The target was a YugN family protein from Bacillaceae.

Target sequence: MKIEGTNLEGKQLTLIDLDHVMEQLGFVRWAWDYKRATYDYKFEDHKSGHTFYLRVPAVCLKGEIQDEPNESVLELAEPYIGRHLHPHGFDYEFKFPSTILDNAKRKLDSLERQINHLVEA

Starting minibinder sequence: MSLREQLEELLDQLNELFDRLRDPAKRKKYAKAYKLVRMGINKVWKVLERGFDKKSDEEKEELIEEVRELIRMAKEEINS

Folding the sequences together gives this model.
């Protein structure tokens, strides 16, 4: 499920800064190659027992993504949330609990604020 | 089970191991296992995102066996 209404799509920063901000907020770099990466944040819903993943894709505009953070420049893409069903299983038909969606939006708002702080500084 | 479904199943196993190891203390304690799991995720993710239709069945089967070995090695490191 794509999460609309965030101001993350199109923001640009270095891999060094992005890895740092993501780690501070509990995201980890889940999958990547030289040209793109996806950052992942895990939510556990105690009521249903389901696990949900908030994912923020990024595309490398300058340089190359490496295992070690570097000065490559990445652009954030539209975030999405998924349930643990299948690889690539973005279950667009699953109705996510409103509490999970609200938590995901709050986490993305925190990410936006941290990125804006870096840009404005 | 189709080759795509086998790769999807392997990615599920890798994601479960990743979740066990994503916390900083466990990444440090099981650094080798974490590296193996990330390597497996990257290999399967690339194929499922962009390369599945371009690879031969033999190439897909070789990837499946390689990733099974990565999973086995990671589990061994965690349980050792």
């Amino acid at each position: 499920m794509k999460i609309e209404g965030t101001n993350l799509e199109g923001k640009q920063l270095t891999l060094i800064d992005l890895d740092h901000v993501m780690e501070q907020l509990g995201f980890v770099r889940w999958a990547w190659d030289y040209k793109r990466a996806t950052y992942d944040y895990k939510f556990e819903d105690h009521k249903s027992g389901h696990t949900f993943y908030l994912r923020v894709p990024a595309v490398c505009l300058k340089g190359e993504i490496q295992d070690e953070p570097n000065e490559s420049v990445l652009e954030l893409a539209e975030p999405y949330i998924g349930r643990h069903l299948h690889p690539h299983g973005f279950d667009y038909e699953f109705k996510f609990p409103s509490t999970i969606l609200d938590n995901a939006k709050r986490k993305l708002d925190s990410l936006e604020r941290q990125i804006n702080h870096l840009v404005e500084a | 089970m189709s080759l795509r479904e086998q790769l999807e199943e392997l990615l599920d196993q890798l994601n479960e191991l990743f979740d066990r190891l994503r916390d900083p203390a466990k990444r440090k304690k099981y650094a080798k296992a974490y590296k193996l799991v990330r390597m497996g995720i990257n290999k399967v993710w690339k194929v499922l995102e962009r390369g599945f239709d371009k690879k031969s069945d033999e190439e897909k089967e070789e990837l499946i066996e390689e990733v099974r070995e990565l999973i086995r090695m990671a589990k061994e490191e965690i349980n050792s």

All structures and outcomes described here were predicted by computer rather than measured, and real binding may differ.

Design 1, D12S: predicted binding held steady against the starting binder. In binder helix 1, Asp12 had rested against target His86, whereas the smaller serine only grazed target Pro87, suggesting that the original contact was worth little. The starting binder remained the template, the best design so far and the one on which the next was built.

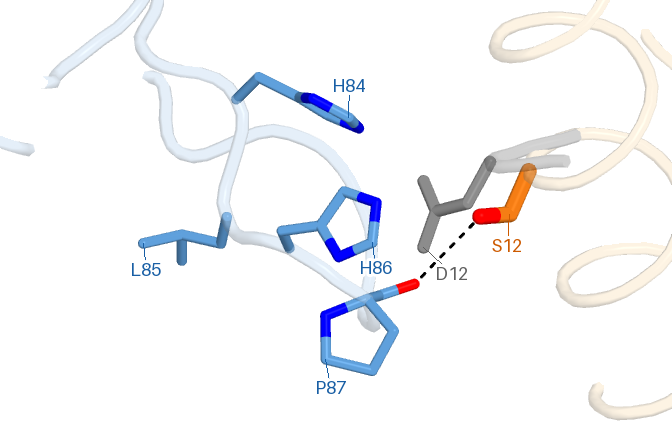
D12S beside target His84, His86 and Pro87, with the old side chain in gray, the new one in orange and target residues in blue. The close-ups each come from a single predicted structure, whose polar contacts are dashed; only those that persist from model to model count as bonds in the text.

For binding to the target, D12I with F18W was predicted to be very harmful, and neither was kept. Binder Phe18, also in helix 1, had lain against target Val28 and Trp30, but the mutant could not be placed reliably. Tryptophan may have been too large for that hydrophobic patch, or isoleucine ill-suited to the neighbourhood of target His86.

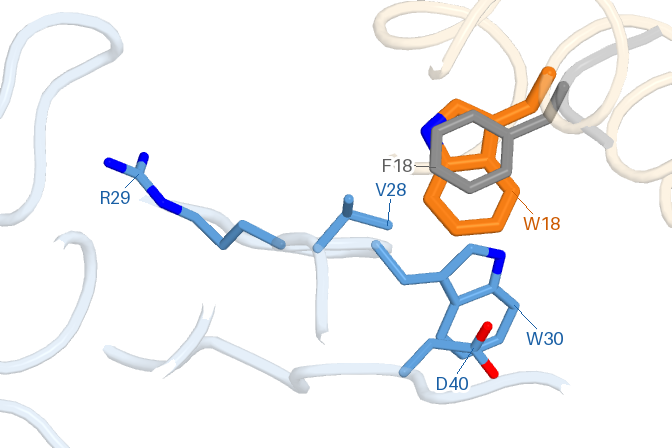
F18W beside target Val28, Arg29, Trp30 and Asp40.

The binder with D19M was expected to underperform the template badly and was dropped. Its helix 1 aspartate had touched target Lys42 and hydrogen-bonded to target Tyr53; with methionine, no dependable complex emerged. A carboxylate suits a site offering a positive amine and a hydroxyl, and a nonpolar side chain probably could not stand in for it.

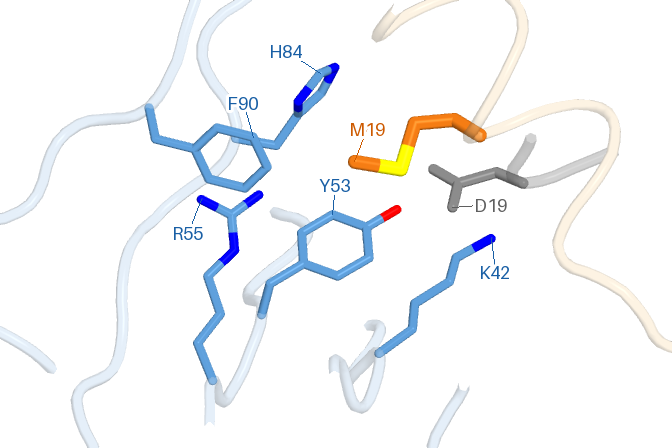
D19M among target Lys42, Tyr53, Arg55, His84 and Phe90.

Design 4, D12S with M73R: modelled binding stayed about level, and the template was unchanged. This time binder Ser12 hydrogen-bonded to target His84, in place of the aspartate's contact with His86, and binder Arg22 gained a contact with target Val28. Position 73, in helix 4, had no lasting contact with the target as either residue.

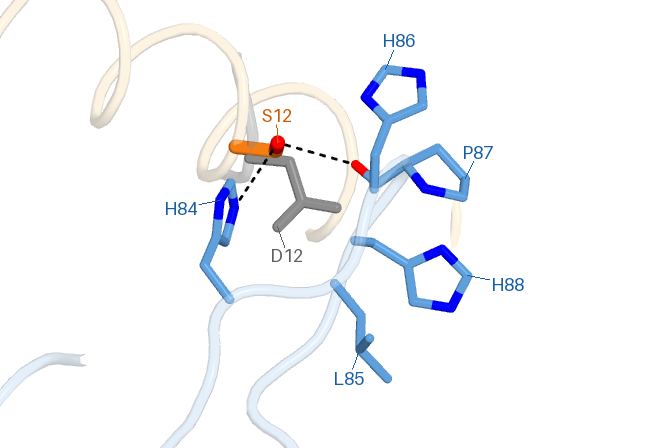
D12S alongside the target stretch from His84 to His88.

For predicted binding, D12S with I41V was inconsequential, so the template stood. Binder Ser12 merely brushed target His84. In helix 3, Ile41 had leaned on target Trp30, and the shorter valine met both Trp30 and Ala31. Binder Leu11 also settled against that tryptophan, while binder Asn42 lost its packing against target Trp32, so gains and losses may have cancelled.

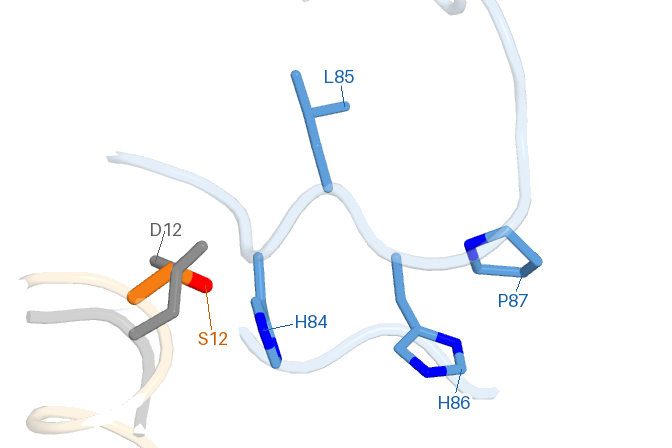
D12S near target His84, Leu85, His86 and Pro87.

The binder with I41Y was predicted to fall far short of the template and was discarded. Isoleucine had sat directly against target Trp30, and the tyrosine variant had no trustworthy placement. A plausible reading is that a large ring tipped with a hydroxyl could not fit between helix 3 and the target.

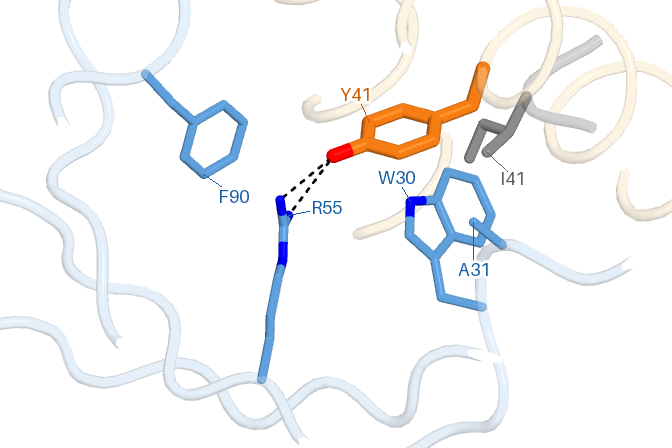
I41Y near target Trp30, Ala31, Arg55 and Phe90.

Design 7, R38Y with K46H: computed binding deteriorated, and the template was retained. In helix 3, Arg38 had formed a salt bridge with target Asp67, despite lying near the like-charged target Arg29, and Lys46 had touched target Asp33. The mutant's position was uncertain. Removing positive charge near these aspartates may have hurt, though neither mutation could be blamed individually.

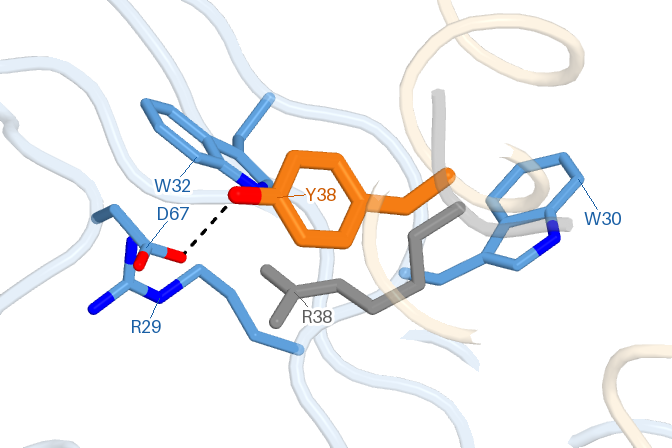
R38Y beside target Arg29, Trp30, Trp32 and Asp67.

For binding to the target, the combination of L11Q, D12S and E76A was predicted to be beneficial, and this design became the template. Binder Leu11 had only skimmed target Trp30, whereas Gln11 lay against target Phe90, as binder Asn15 now did too. Ser12 nestled against target His84 and Pro87, hydrogen-bonding to that histidine and to the backbone of Pro87, His88 and Gly89. Position 76, in helix 4, made no stable contact before or after. Since D12S alone had been neutral, its companions may have helped seat the serine against this loop, but their shares could not be separated.

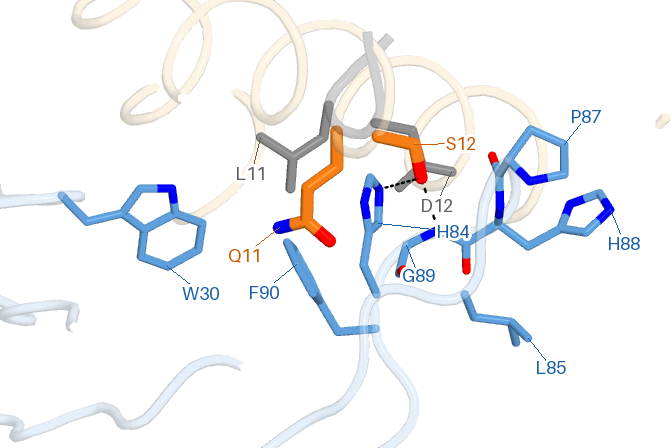
D12S and L11Q with target Trp30, His84 and Pro87 through Phe90.

The binder with I41V was expected to outbind this new template, and it took over. Valine touched target Trp30 and Ala31, just as isoleucine had in this background, so the differences lay elsewhere. Binder Asn15 traded a hydrogen bond to target Trp30 for one to His84. Binder Arg38 gained a bond to the backbone of target Trp30 and escaped the nearby charge of Arg29, although binder Asn42 lost its packing on target Trp32. The smaller side chain perhaps let the helices settle better. The same mutation had brought no gain in design 5, so its value appeared to depend on the surrounding sequence.

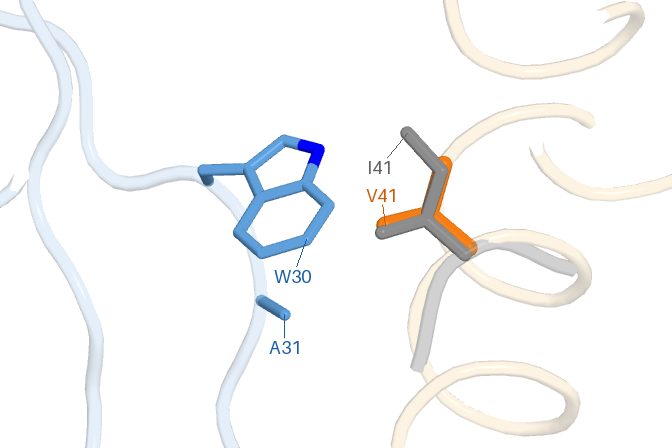
I41V beside target Trp30 and Ala31.

Design 10, R22W with R38Y: predicted binding deteriorated sharply, and both were left behind. Binder Arg22 had formed a salt bridge with target Asp40 and touched Val28 and Lys42. Binder Arg38 had hydrogen-bonded to the backbone of target Arg29 and Trp30 while lying against Trp32. No reliable arrangement was found for the mutant, perhaps because aromatic rings could not reproduce the arginines' polar interactions.

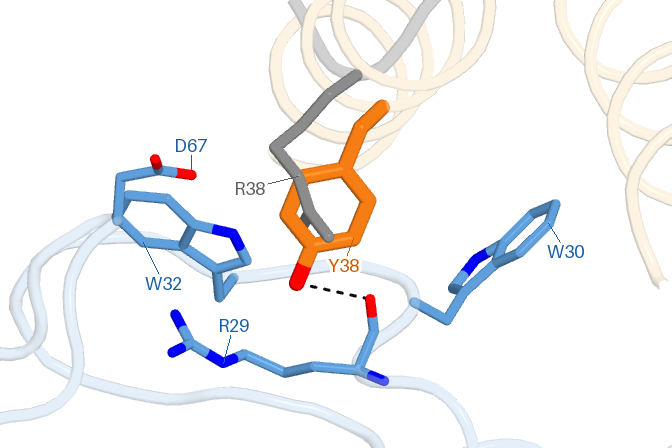
R38Y with target Arg29, Trp30, Trp32 and Asp67.

For modelled binding, N15T was beneficial, and it entered the template. In helix 1, Asn15 had hydrogen-bonded to target Tyr53 and His84. Threonine gave up those bonds and packed against the rings of target Tyr53, His84 and Phe90, while binder Lys46 lost touch with target Asp33. Threonine's methyl group may have suited this aromatic cluster better than an amide did. Interface hydrogen bonds do not always pay, since their partners must first give up bonds to water.

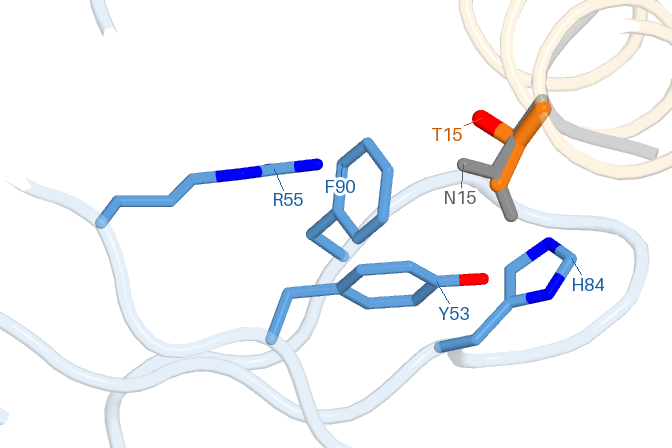
N15T among target Tyr53, Arg55, His84 and Phe90.

The binder with Y34R was predicted to underperform the template by a wide margin and was set aside. Neither tyrosine nor arginine at this helix 3 position made a persistent contact with the target, so the contacts did not explain the loss.

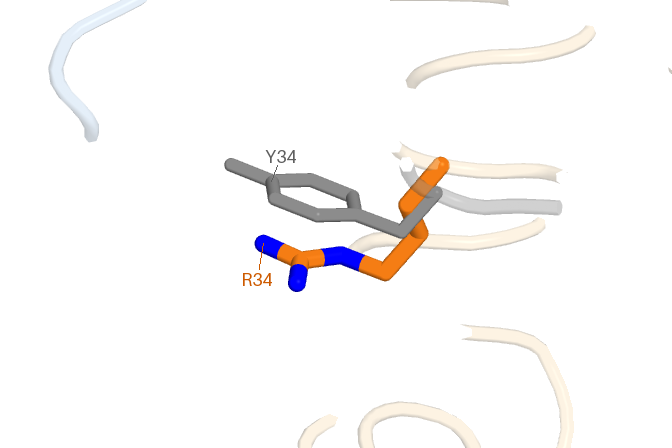
Y34R on the binder, with no target residue near enough to be drawn.

Design 13, E9R with V41Q: expected binding fell steeply, leaving the template in place. Position 9, in helix 1, stayed peripheral, with glutamate grazing target Pro87 and arginine grazing His88 as well. Binder Val41 had fitted against target Trp30 and Ala31, but glutamine scarcely met Trp30, and binder Trp45 lost its contact with target Asp33. A polar amide at a hydrophobic site seemed the likelier culprit, though it was not tested alone.

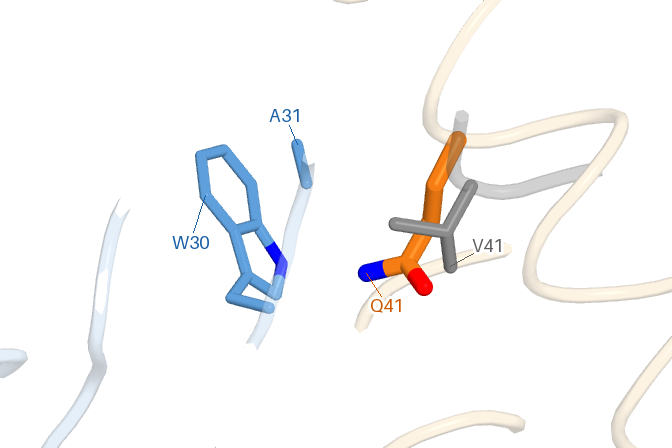
V41Q beside target Trp30 and Ala31.

For binding to the target, E16I was predicted to be inconsequential, and it was not adopted. Glu16, in binder helix 1, had touched target His84 and hydrogen-bonded to His86. Isoleucine lay against both histidines, so nonpolar contact may have made up for the lost bond.

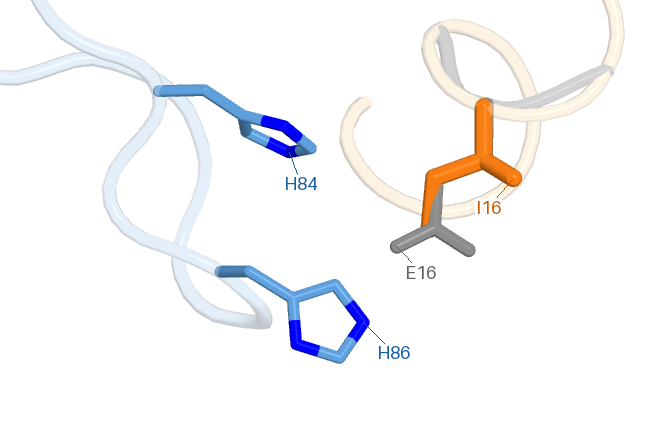
E16I next to target His84 and His86.

The binder with V41R was computed to bind far more weakly than the template and was rejected. Valine's fit against target Trp30 and Ala31 gave way to a complex too uncertain to interpret. Arginine is long and costly to bury, and both properties probably counted against it here.

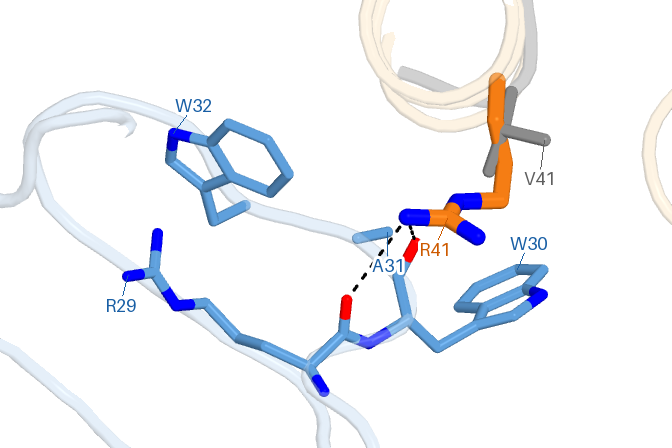
V41R along the target strand from Arg29 to Trp32.

Design 16, V41W: predicted binding again deteriorated greatly, and valine stayed. The mutant could not be positioned with confidence. Tryptophan is largely hydrophobic, so the result suggested that the space beside target Trp30 and Ala31 was restricted by size as well as polarity, in keeping with I41Y.

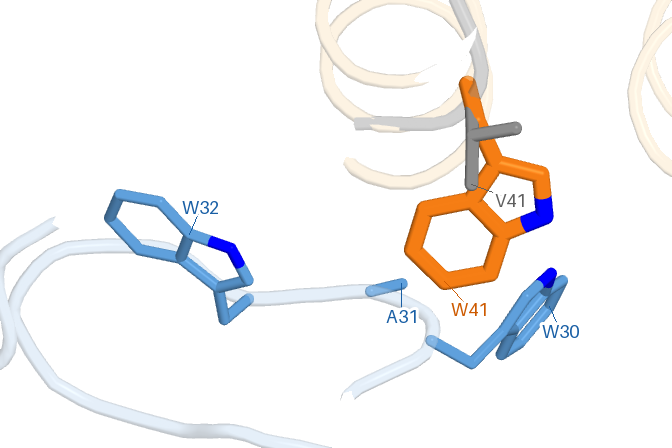
V41W laid onto the template's pose, with target Trp30, Ala31 and Trp32.

For modelled binding, E8N with I78L was beneficial, and both joined the template. In helix 1, Asn8 preserved the backbone-to-backbone hydrogen bond that Glu8 had made with target Gly89 and added packing against target His88. Position 78, in helix 4, had no regular target contact either way, and the salt bridge from binder Arg27 to target Glu23 disappeared. The new loop contact offered a plausible explanation, but an effect of Leu78 within the binder could not be excluded.

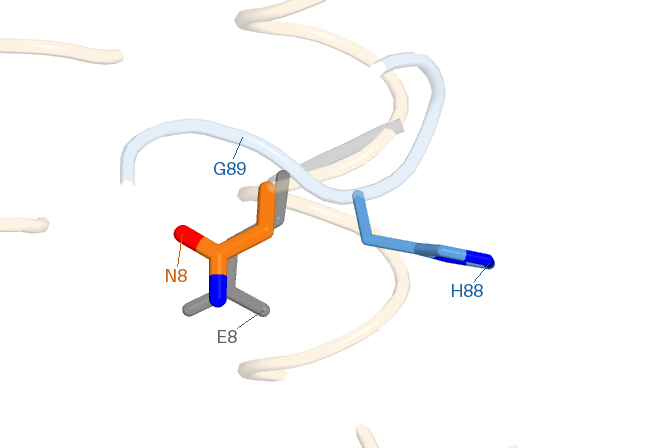
E8N beside target His88 and Gly89.

The binder with L21F and Y34R was expected to roughly match the template, which was kept. Neither position, in helices 1 and 3 respectively, engaged the target steadily before or after, although binder Arg27 regained its salt bridge to target Glu23. Y34R alone had been very damaging on the previous template. Phe21 or the intervening mutations may have compensated, but the contacts did not establish how.

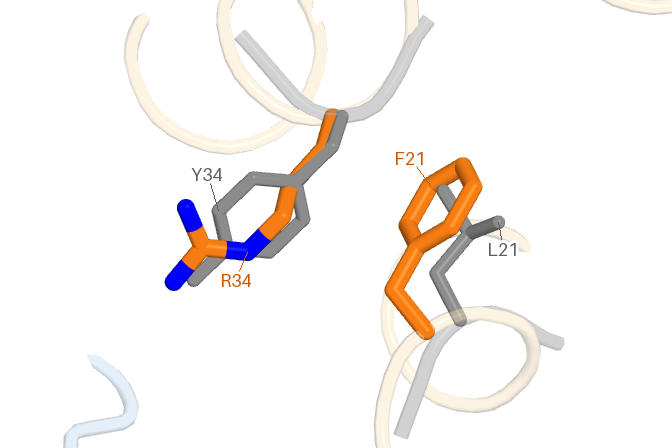
Y34R and L21F, with no target residue close enough to be drawn.

Design 19, E16S with R38A: predicted binding deteriorated, and neither was carried forward. Binder Glu16 had packed against and hydrogen-bonded to target His86, whereas serine only brushed His84 and His86. Binder Ala38 lost the arginine's bonds to the backbone of target Arg29 and Trp30, along with its contact with Trp32. A new bond from binder Arg22 to the backbone of target Asp40 apparently did not offset these losses, either of which could have mattered.

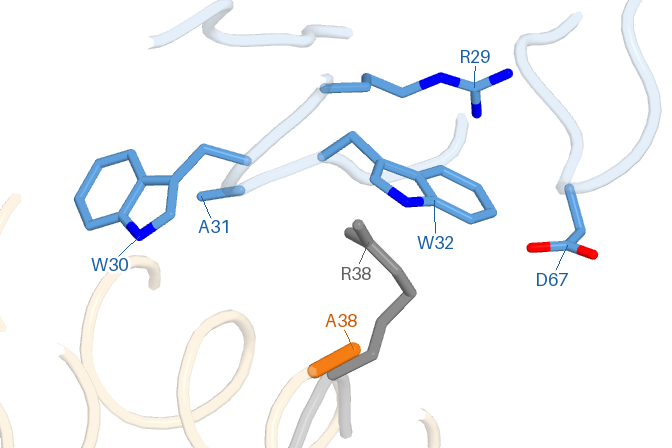
R38A with target Arg29 through Trp32 and Asp67.

The best design overall was design 17, carrying E8N, L11Q, D12S, N15T, I41V, E76A and I78L. It was predicted to bind far better than the starting binder, with a confidently modelled interface.

Final sequence: MSLREQLNELQSQLTELFDRLRDPAKRKKYAKAYKLVRMGVNKVWKVLERGFDKKSDEEKEELIEEVRELIRMAKAELNS

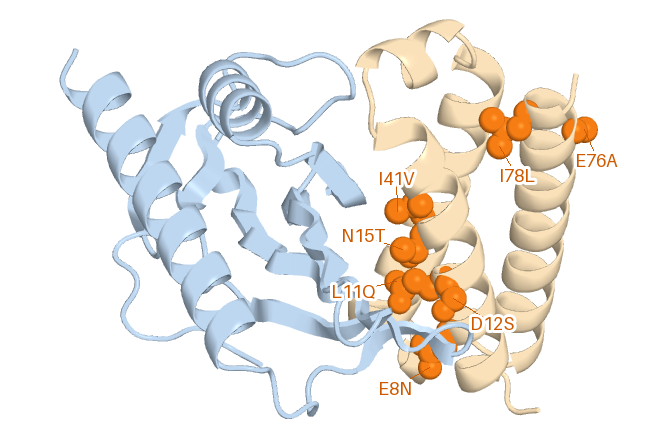
The whole final complex, with the target in pale blue, the binder in pale orange and side chains that differ from the start as orange spheres.

The predictions favored a binder that held this target through helices 1 and 3. On helix 1, they favored neutral polar residues facing the target's His84 to Phe90 segment: Asn8, Gln11 and a small, hydrogen-bonding Ser12, all of which arrived in combinations. Compact Thr15, an improvement on its own, met the target's aromatic cluster, while binder position 16 accepted glutamate or isoleucine. Further along, binder Phe18 covered target Val28 and Trp30, binder Asp19 paired with target Lys42 and Tyr53, and binder Arg22 paired with target Asp40.

On helix 3, the preferred arrangement had Arg38 and Asn42 hydrogen-bonding to the backbone of the target's Arg29 to Trp32 strand, a small hydrophobic Val41 against target Trp30 and Ala31, and the never-mutated Trp45 spread across target Trp30 to Asp33 and Arg36.

Most clearly, the predictions disfavored bulky or charged residues at binder position 41 and methionine in place of Asp19. Designs that removed binder Arg22 or Arg38, enlarged Phe18 or introduced Gln41 also fared worse, although each carried another mutation. Arginine at position 34 was costly in one background, a reason for care even at positions with no steady target contact.